Nanobody substitutions against a Psychrobacter BON domain-containing protein

The starting design is a 121-residue nanobody (VHH) that sits with its CDR3 along a strand of the target, a BON domain-containing protein from Psychrobacter. All structures and outcomes here come from computation rather than measurement.

Target sequence: MTQMHLRTAIFGSPRRTAIGVILMSSIVTTGCSTNYLTNSTEGTYGVPMTERTIPQRLLDRSIEHTVKINVYGLQENLQQTSRMSIDSFNSAVLLTGEVPTEAIKAEVSKVVGSMPDVRQVYNELTVGASKGYSATVHDGYITSKLMAKTAAANGVKASQIRAVTNNGVVYIMGRMTPTQQSHLIDIANSTVGITELVLLTTVVDDRGVKLGNDDIMYEDKSAVTP

Starting design: EVQLVESGGGLVQPGGSLTLSCAASGFTDPVLIDAWYRQAPGKKRELVAGIKSSGRTYYMDSVKGRFTISRDNAKNSVYLQMNSLRAEDTAVYYCARYTYNPDTGIQRYHWGQGTLVTVSS

The predicted pose of the binder on its target:
Amino acid sequence: MTQMHLRTAIFGSPRRTAIGVILMSSIVTTGCSTNYLTNSTEGTYGVPMTERTIPQRLLDRSIEHTVKINVYGLQENLQQTSRMSIDSFNSAVLLTGEVPTEAIKAEVSKVVGSMPDVRQVYNELTVGASKGYSATVHDGYITSKLMAKTAAANGVKASQIRAVTNNGVVYIMGRMTPTQQSHLIDIANSTVGITELVLLTTVVDDRGVKLGNDDIMYEDKSAVTP
Amino acid sequence: EVQLVESGGGLVQPGGSLTLSCAASGFTDPVLIDAWYRQAPGKKRELVAGIKSSGRTYYMDSVKGRFTISRDNAKNSVYLQMNSLRAEDTAVYYCARYTYNPDTGIQRYHWGQGTLVTVSS
């Protein structure tokens, strides 16, 4: 009866990619004690301003696990009647997939929002029947295509974003510059199977200062004089 | 349900003009940017023109002075006036809209199904 219970992890979860980055971040954390390493990286000393620290990555993983326990504890058969992806990035939680009722959707927001470690809840759940395993595989394929293009393009590191696809809609969590966000939008626009892009990103300047709405979607470096 | 529907594409001779239209419906979030993208056969999609909510515009270098993007808020429509068309402008043109919810921080990017523009003699 106890078959490999963690087979869902075989879809190349960003958590597994983050585990590999954690090893690289351990090397970077060792370098955090000096200033001479920052000239080769973006942002704070030893850790690019657009990446999460090792402690933050571990906290996000802990949040995901705790959310899963609390949410599936709301109703006895909820795990069997729903299809949920739970993703935390910088303590902001994204919920995607299907739940059976509006009442459950509302209760999920309430439970997750009450957790002291959760900064923000993005409840993108839809109400309806679970779309099942084949939809999960198809959505995972779209995510894998996006992430492969991101890695190949050299403009945005895979480690600075979390991408999840639900029903052809791609959700991006991350911290990035306007140039990086524009590049990611172009990658998503060229990826077959994506019908909508939802950006749950923090856009920062080269010093890590959060930018206003006029500067986050489209970088305009050309000042046109009349 | 949100929709972007392009129209106005067709066959035109070099030097000719076309006006593309994009009808938007179902959007509840404030608009940040409306844009036109194009994809020529065998090429990647590229940003052609954009218009911010402020009215400020952007054009790719190869279309500056020939193309004009405009927005009619009353009709919830976006237009691309294309003049002095060249064979190189042959592509499927896609309307796109970027929205932002200031209460939640959610940004959404949508695009339409496209309209074909063919420039040939």
């Amino acid at each position: 009866m106890t078959q490999m219970h963690l087979r869902t992890a075989i879809f190349g979860s960003p958590r597994r990619t983050a585990i590999g980055v954690i090893l690289m971040s351990s090397i970077v954390t060792t370098g955090c004690s000096t200033n001479y390493l920052t000239n080769s990286t973006e942002g704070t000393y030893g850790v690019p301003m657009t990446e999460r620290t090792i402690p933050q990555r571990l906290l996000d993983r802990s949040i995901e696990h705790t959310v899963k326990i609390n949410v599936y504890g709301l109703q006895e058969n909820l795990q069997q009647t729903s299809r949920m992806s739970i993703d935390s990035f910088n303590s902001a939680v994204l919920l995607t997939g299907e739940v059976p009722t509006e009442a459950i959707k509302a209760e999920v927001s309430k439970v997750v929002g009450s957790m002291p470690d959760v900064r923000q809840v993005y409840n993108e759940l839809t109400v309806g029947a679970s779309k099942g395993y084949s939809a999960t595989v198809h959505d995972g394929y779209i995510t894998s295509k996006l992430m492969a293009k991101t890695a190949a393009a050299n403009g945005v590191k895979a480690s600075q974003i979390r991408a999840v696809t639900n029903n052809g809609v791609v959700y991006i969590m991350g911290r990035m510059t306007p140039t990086q966000q524009s590049h990611l939008i172009d990658i998503a626009n060229s990826t077959v199977g994506i019908t909508e892009l939802v950006l749950l990103t923090t856009v920062v300047d080269d010093r890590g200062v959060k930018l206003g709405n006029d500067d986050i979607m489209y970088e305009d470096k050309s000042a046109v004089t009349p | 349900e949100v929709q972007l529907v392009e129209s106005g594409g067709g066959l035109v001779q070099p030097g000719g003009s076309l006006t593309l239209s994009c009808a938007a419906s179902g959007f509840t979030d404030p608009v940040l940017i409306d844009a036109w993208y194009r994809q020529a056969p065998g090429k990647k999609r590229e940003l052609v023109a954009g218009i911010k909510s402020s009215g400020r515009t952007y054009y790719m270098d190869s279309v500056k002075g020939r193309f004009t993007i405009s927005r009619d808020n009353a009709k919830n429509s976006v237009y691309l006036q294309m003049n002095s068309l060249r064979a190189e402008d042959t592509a499927v043109y896609y309307c796109a809209r970027y929205t932002y919810n200031p209460d939640t921080g959610i940004q959404r990017y949508h695009w339409g199904q496209g309209t074909l523009v063919t420039v040939s003699s």

Numbering is sequential along each chain and follows no antibody scheme. In CDR3, binder Q107 and Y109 pair their backbones with target L199 and L197, while binder I106, R108 and H110 lie over target Y122, E124, E196, V198 and L200. Binder Y109 also meets a target helix at I185 and N189. CDR1 and CDR2 face a target loop running from N213 to D220, whose M217 and Y218 rest among binder L32, I33, L47, Y58 and Y98. Each mutant is made from, and compared with, the best design so far, called the template. At first this is the starting design.

The first mutant is T104V/R108K, both in CDR3. Binder T104 only grazes target Q120 and Y122, while R108 forms salt bridges with target E124 and E196 and lies against V198. With these substitutions, the binder is predicted to bind less strongly, so the template stays. V104 is as marginal as the threonine. K108 keeps target E196 and V198 but loses E124, the pose shifts, and binder W111 comes off target E196. Lysine probably cannot span the glutamates as arginine's broad guanidinium group does, though the effects of the two substitutions are not separated.

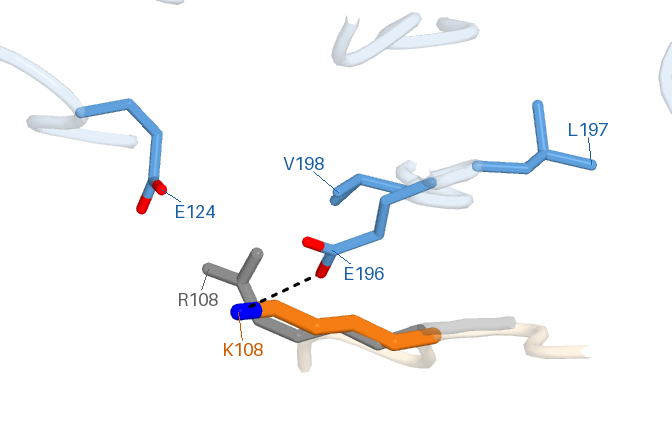
R108K beside target E124, E196 and V198, with the old side chain in gray, the new one in orange and target residues in blue. Only one of the repeated predictions is pictured each time, with dashes for its possible hydrogen bonds; only those that persist from model to model count as bonds in the text.

R108S changes only the arginine that bridges target E124 and E196. The template is predicted to be by far the better binder and is retained. The mutant cannot be placed reliably on the target, so its contacts are unknown. Serine has neither the charge nor the reach of arginine, and the milder loss in the lysine mutant fits the idea that this acidic patch needs a long, positive side chain.

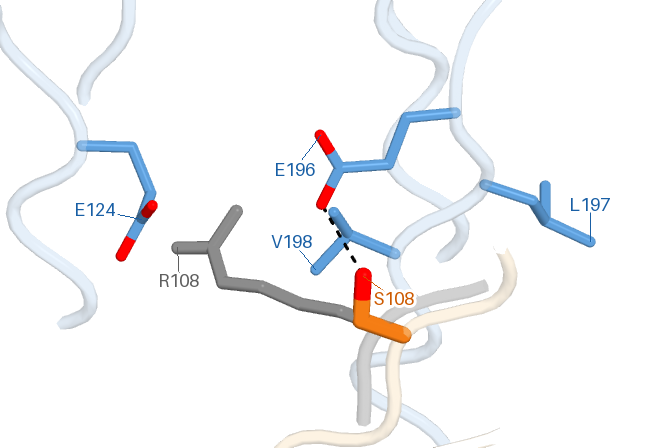
R108S with target E124, E196, L197 and V198.

Y98L replaces a CDR3 tyrosine that rests on target I185 and M217. Bearing this substitution, the binder is expected to bind more strongly, and it becomes the template. L98 only brushes target I216 and M217, but the pose shifts: binder Y37 gains a hydrogen bond to target Y218, while binder W111 leaves target E196. Since the leucine itself touches so little, the gain may come from removing a bulky ring and letting the binder settle differently.

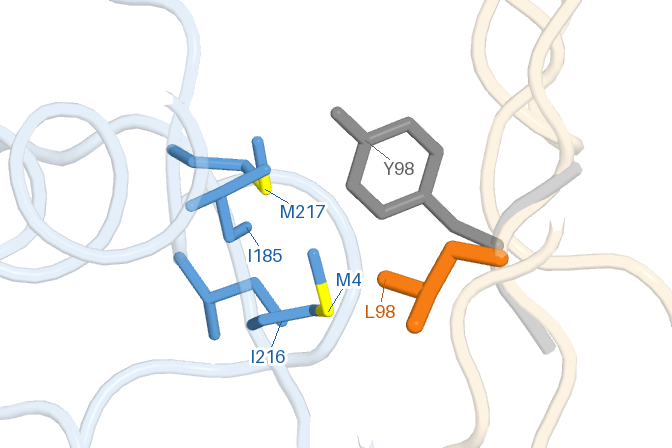
Y98L with target I185, I216 and M217.

Y58V alters a CDR2 tyrosine lying against target Y218. This mutant is computed to bind more tightly than the template and is carried forward. V58 still contacts target Y218, and contacts seen in the starting design return: the salt bridge from binder R56 to target D220 and the hydrogen bond from binder Y109 to target N189. A compact hydrophobic side chain seems enough to meet the target's ring, and it may leave its neighbours more room.

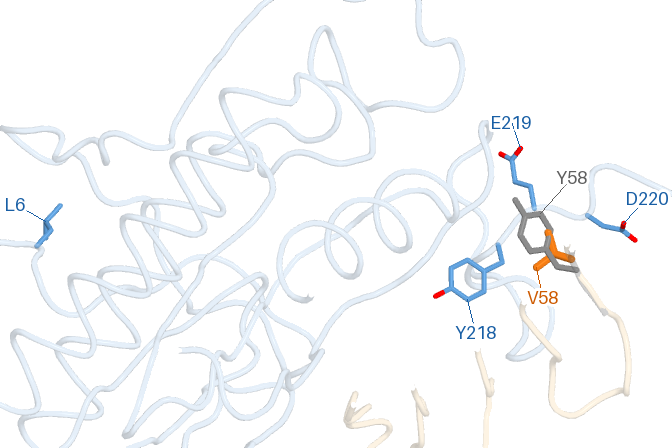
Y58V with target Y218, E219 and D220.

V58E puts an acid in place of the valine now touching target Y218. According to the prediction, it binds worse than the template, which keeps V58. E58 still lies against target Y218, but binder R56 loses its salt bridge to target D220. A negative charge is probably unwelcome beside a target loop that already carries E219 and D220.

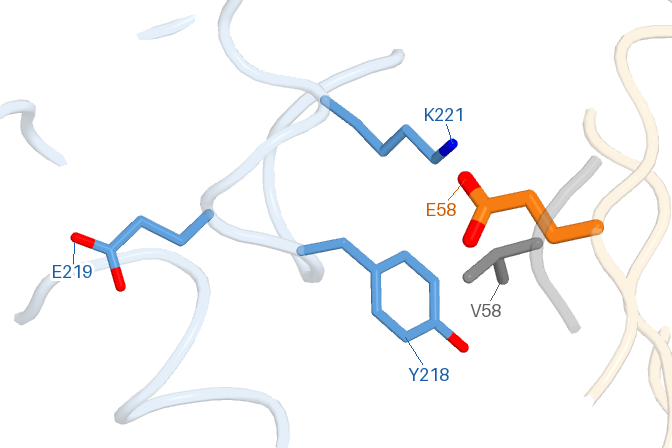
V58E with target Y218, E219 and K221.

V58N exchanges the same valine, beside target Y218, for a small neutral amide. So changed, the binder is predicted to bind less strongly, and valine again stays. N58 maintains the contact, but hydrogen bonds disappear between binder Y37 and target Y218, binder K52 and the target M217 backbone, and binder Y109 and target N189. Charge is therefore unlikely to be the whole explanation. Taken together, the residues tried here suggest a preference for a side chain both small and nonpolar.

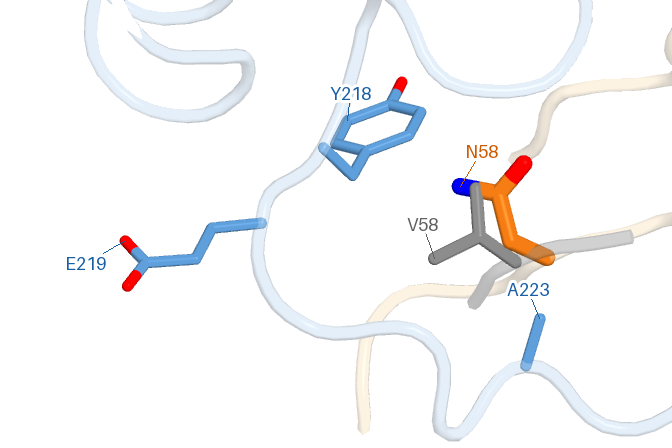
V58N with target Y218, E219 and A223.

Y100K/Y109F changes two CDR3 tyrosines. Binder Y100 hardly reaches target N213. Binder Y109 lies on target I185, N189 and L197, hydrogen bonds to N189 and pairs its backbone with L197. The mutant is predicted to outperform the template and replaces it. K100 hydrogen bonds to target N213, while F109 keeps the packing and backbone pairing but gives up the bond to target N189. Binder R45 now bonds to that asparagine's side chain and backbone, and binder Q107 to target T201. The lysine's new bond may help, as may freeing the asparagine for another partner, but neither substitution can be credited alone.

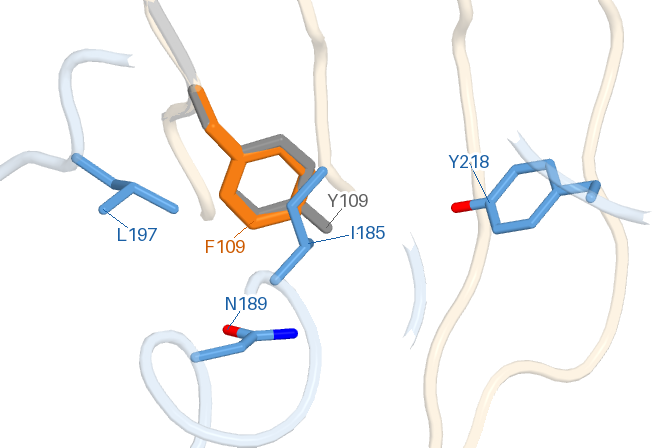
Y109F with target I185, N189, L197 and Y218.

Q107T shortens a CDR3 glutamine that hydrogen bonds to target Q181 and T201, besides lying on target L199 and pairing with its backbone. With threonine here, the binder is expected to bind far less strongly, and the substitution is dropped. T107 preserves the packing and backbone pairing at target L199, but the side-chain hydrogen bonds are gone. Strand pairing alone appears insufficient, and threonine, although polar, is probably too short to reach the glutamine's partners.

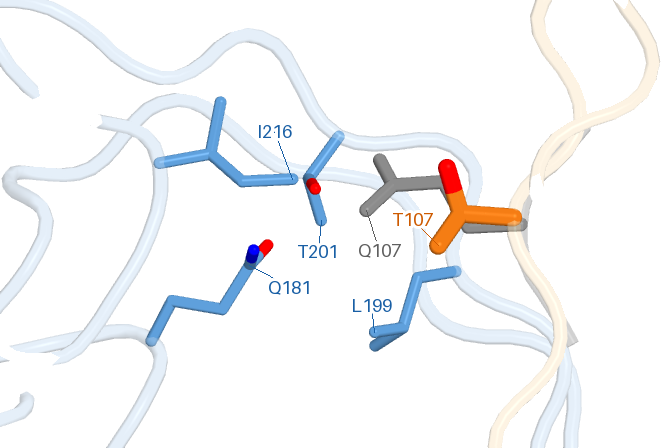
Q107T with target Q181, L199, T201 and I216.

L32Q changes a CDR1 leucine that, in the current template, leans on target N213. The mutant is computed to bind much less tightly than the template and is set aside. Q32 makes only glancing contact with target N213. Binder Y37 loses its hydrogen bonds to target D186 and Y218, and binder K52 its bond to the target M217 backbone, although binder W111 gains contact with target A188 and L197. The leucine may help seat the target loop so that the surrounding polar contacts can form.

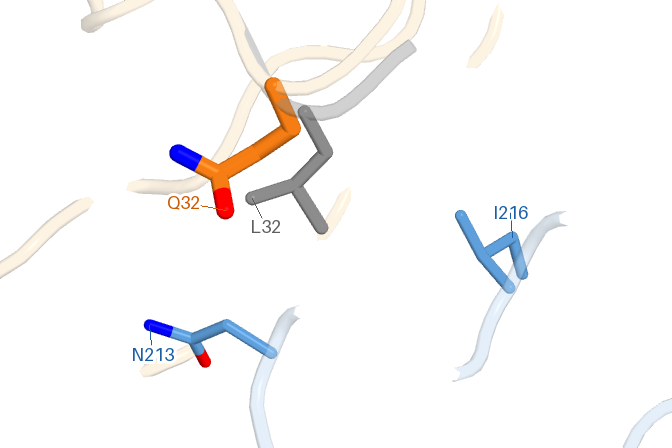
L32Q with target N213 and I216.

S53Q lengthens a CDR2 serine that just skims target D214. The prediction has it binding about as well as the template, so S53 remains. Binder Q53 and S54 both gain backbone hydrogen bonds to target D214. Such bonds may do little more than replace bonds to water, which would explain why added contacts bring no clear benefit.

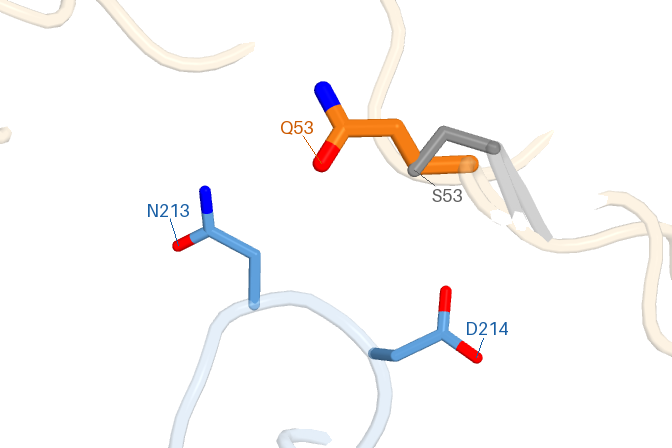
S53Q with target N213 and D214.

H110L replaces the CDR3 histidine that sits against target E196. With this substitution, the binder is predicted to bind about as strongly as before, and the template is unchanged. L110 makes the same contact, while binder R56 loses its salt bridge to target D220. The position seems to supply packing that either side chain can provide, and the loss of that salt bridge does not always mean a poorer design.

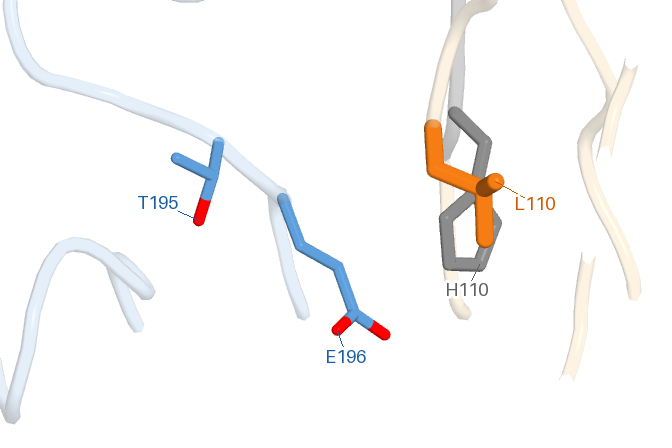
H110L with target T195 and E196.

P30E/K100Y alters a CDR1 proline with no consistent target contact and restores tyrosine in place of the lysine bonded to target N213. The template is predicted to remain the better binder, and neither substitution is kept. E30 finds no lasting partner, and Y100 scarcely meets target N213. Binder Q107 loses its bond to target T201, and binder H110 and W111 come away from target E196 and N189, respectively. This fits a useful role for K100, but replacing a rigid proline with an acid could also be responsible.

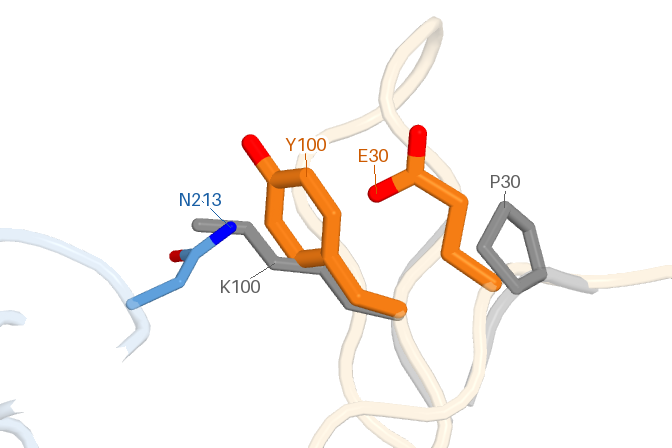
P30E/K100Y with target N213.

I33E introduces a charge where a CDR1 isoleucine nestles against target M217 and Y218. Bearing it, the binder is expected to bind far less strongly, so I33 is retained. E33 touches the same residues, but the pose shifts. Binder L32 leaves target N213, and binder Y37 loses its bonds to target D186 and Y218. New contacts from binder L98 and F109 to target M217, and from binder W111 to target A188, do not compensate. The likely cost is burying a carboxylate against a largely nonpolar patch.

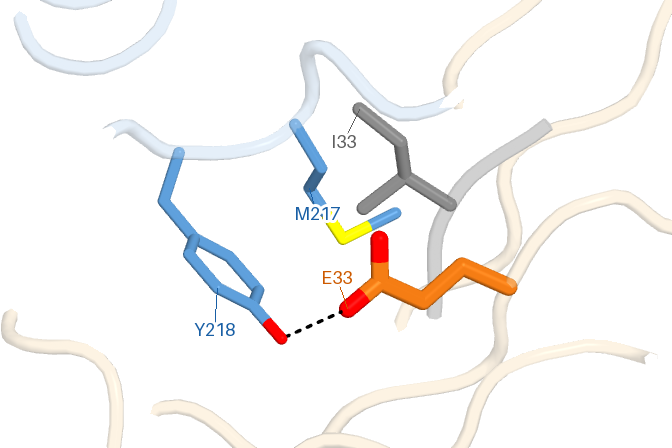
I33E with target M217 and Y218.

A35Q enlarges a CDR1 alanine that lightly touches target Y218. This mutant is computed to bind about as tightly as the template and is not adopted. Q35 forms a hydrogen bond to target Y218. There appears to be room for the longer side chain, but the cost of ordering and desolvating it may cancel what the bond provides.

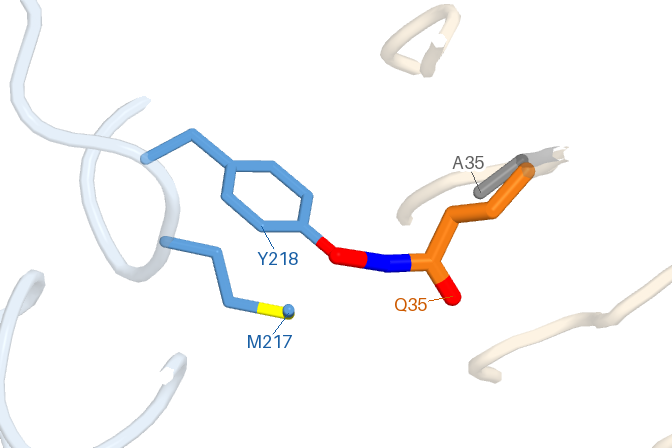
A35Q with target M217 and Y218.

T57D changes a CDR2 threonine in faint contact with target D220 and V224. According to the prediction, it binds much like the template, which stays in place. D57 has no persistent target contact, and binder K52 loses its hydrogen bond to the target Y218 backbone. The position probably lies too far out on the rim for an acid to matter as it does at binder position 58.

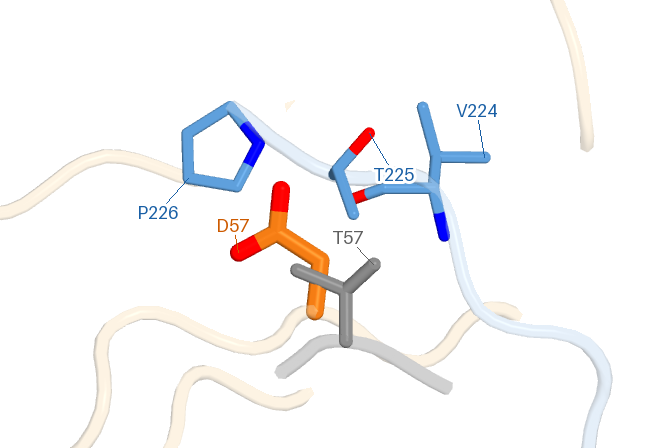
T57D with target V224, T225 and P226.

The best design overall is Y58V/Y98L/Y100K/Y109F. It is predicted to bind far better than the starting design, and its interface is modelled with confidence.

Final design: EVQLVESGGGLVQPGGSLTLSCAASGFTDPVLIDAWYRQAPGKKRELVAGIKSSGRTVYMDSVKGRFTISRDNAKNSVYLQMNSLRAEDTAVYYCARLTKNPDTGIQRFHWGQGTLVTVSS

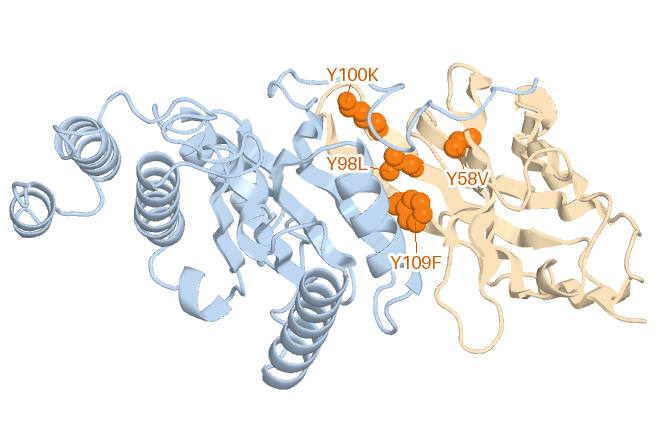
The whole final complex, with the target in pale blue, the binder in pale orange and the side chains that differ from the start as orange spheres.

The predictions favor a binder that pairs its CDR3 backbone with target L197 and L199 and supports that pairing with long polar side chains: glutamine at binder 107 to reach target Q181 and T201, and arginine at binder 108 to bridge target E124 and E196. Phenylalanine at binder 109, against the target helix, and lysine at binder 100, beside target N213, are favored as a pair. Binder framework residues Y37, R45 and W111 also contact the helix, though they are not varied here.

Around the target loop carrying N213, M217 and Y218, the predictions favor aliphatic side chains on the binder: leucine at 32, isoleucine at 33, and valine at 58 and leucine at 98 in place of tyrosines. The substitutions tried at binder 35, 53, 57 and 110 make little difference, even when they add hydrogen bonds. The changes to avoid, by these predictions, are shortening binder Q107 or R108 and placing amide or acidic side chains among the nonpolar contacts at binder 32, 33 and 58.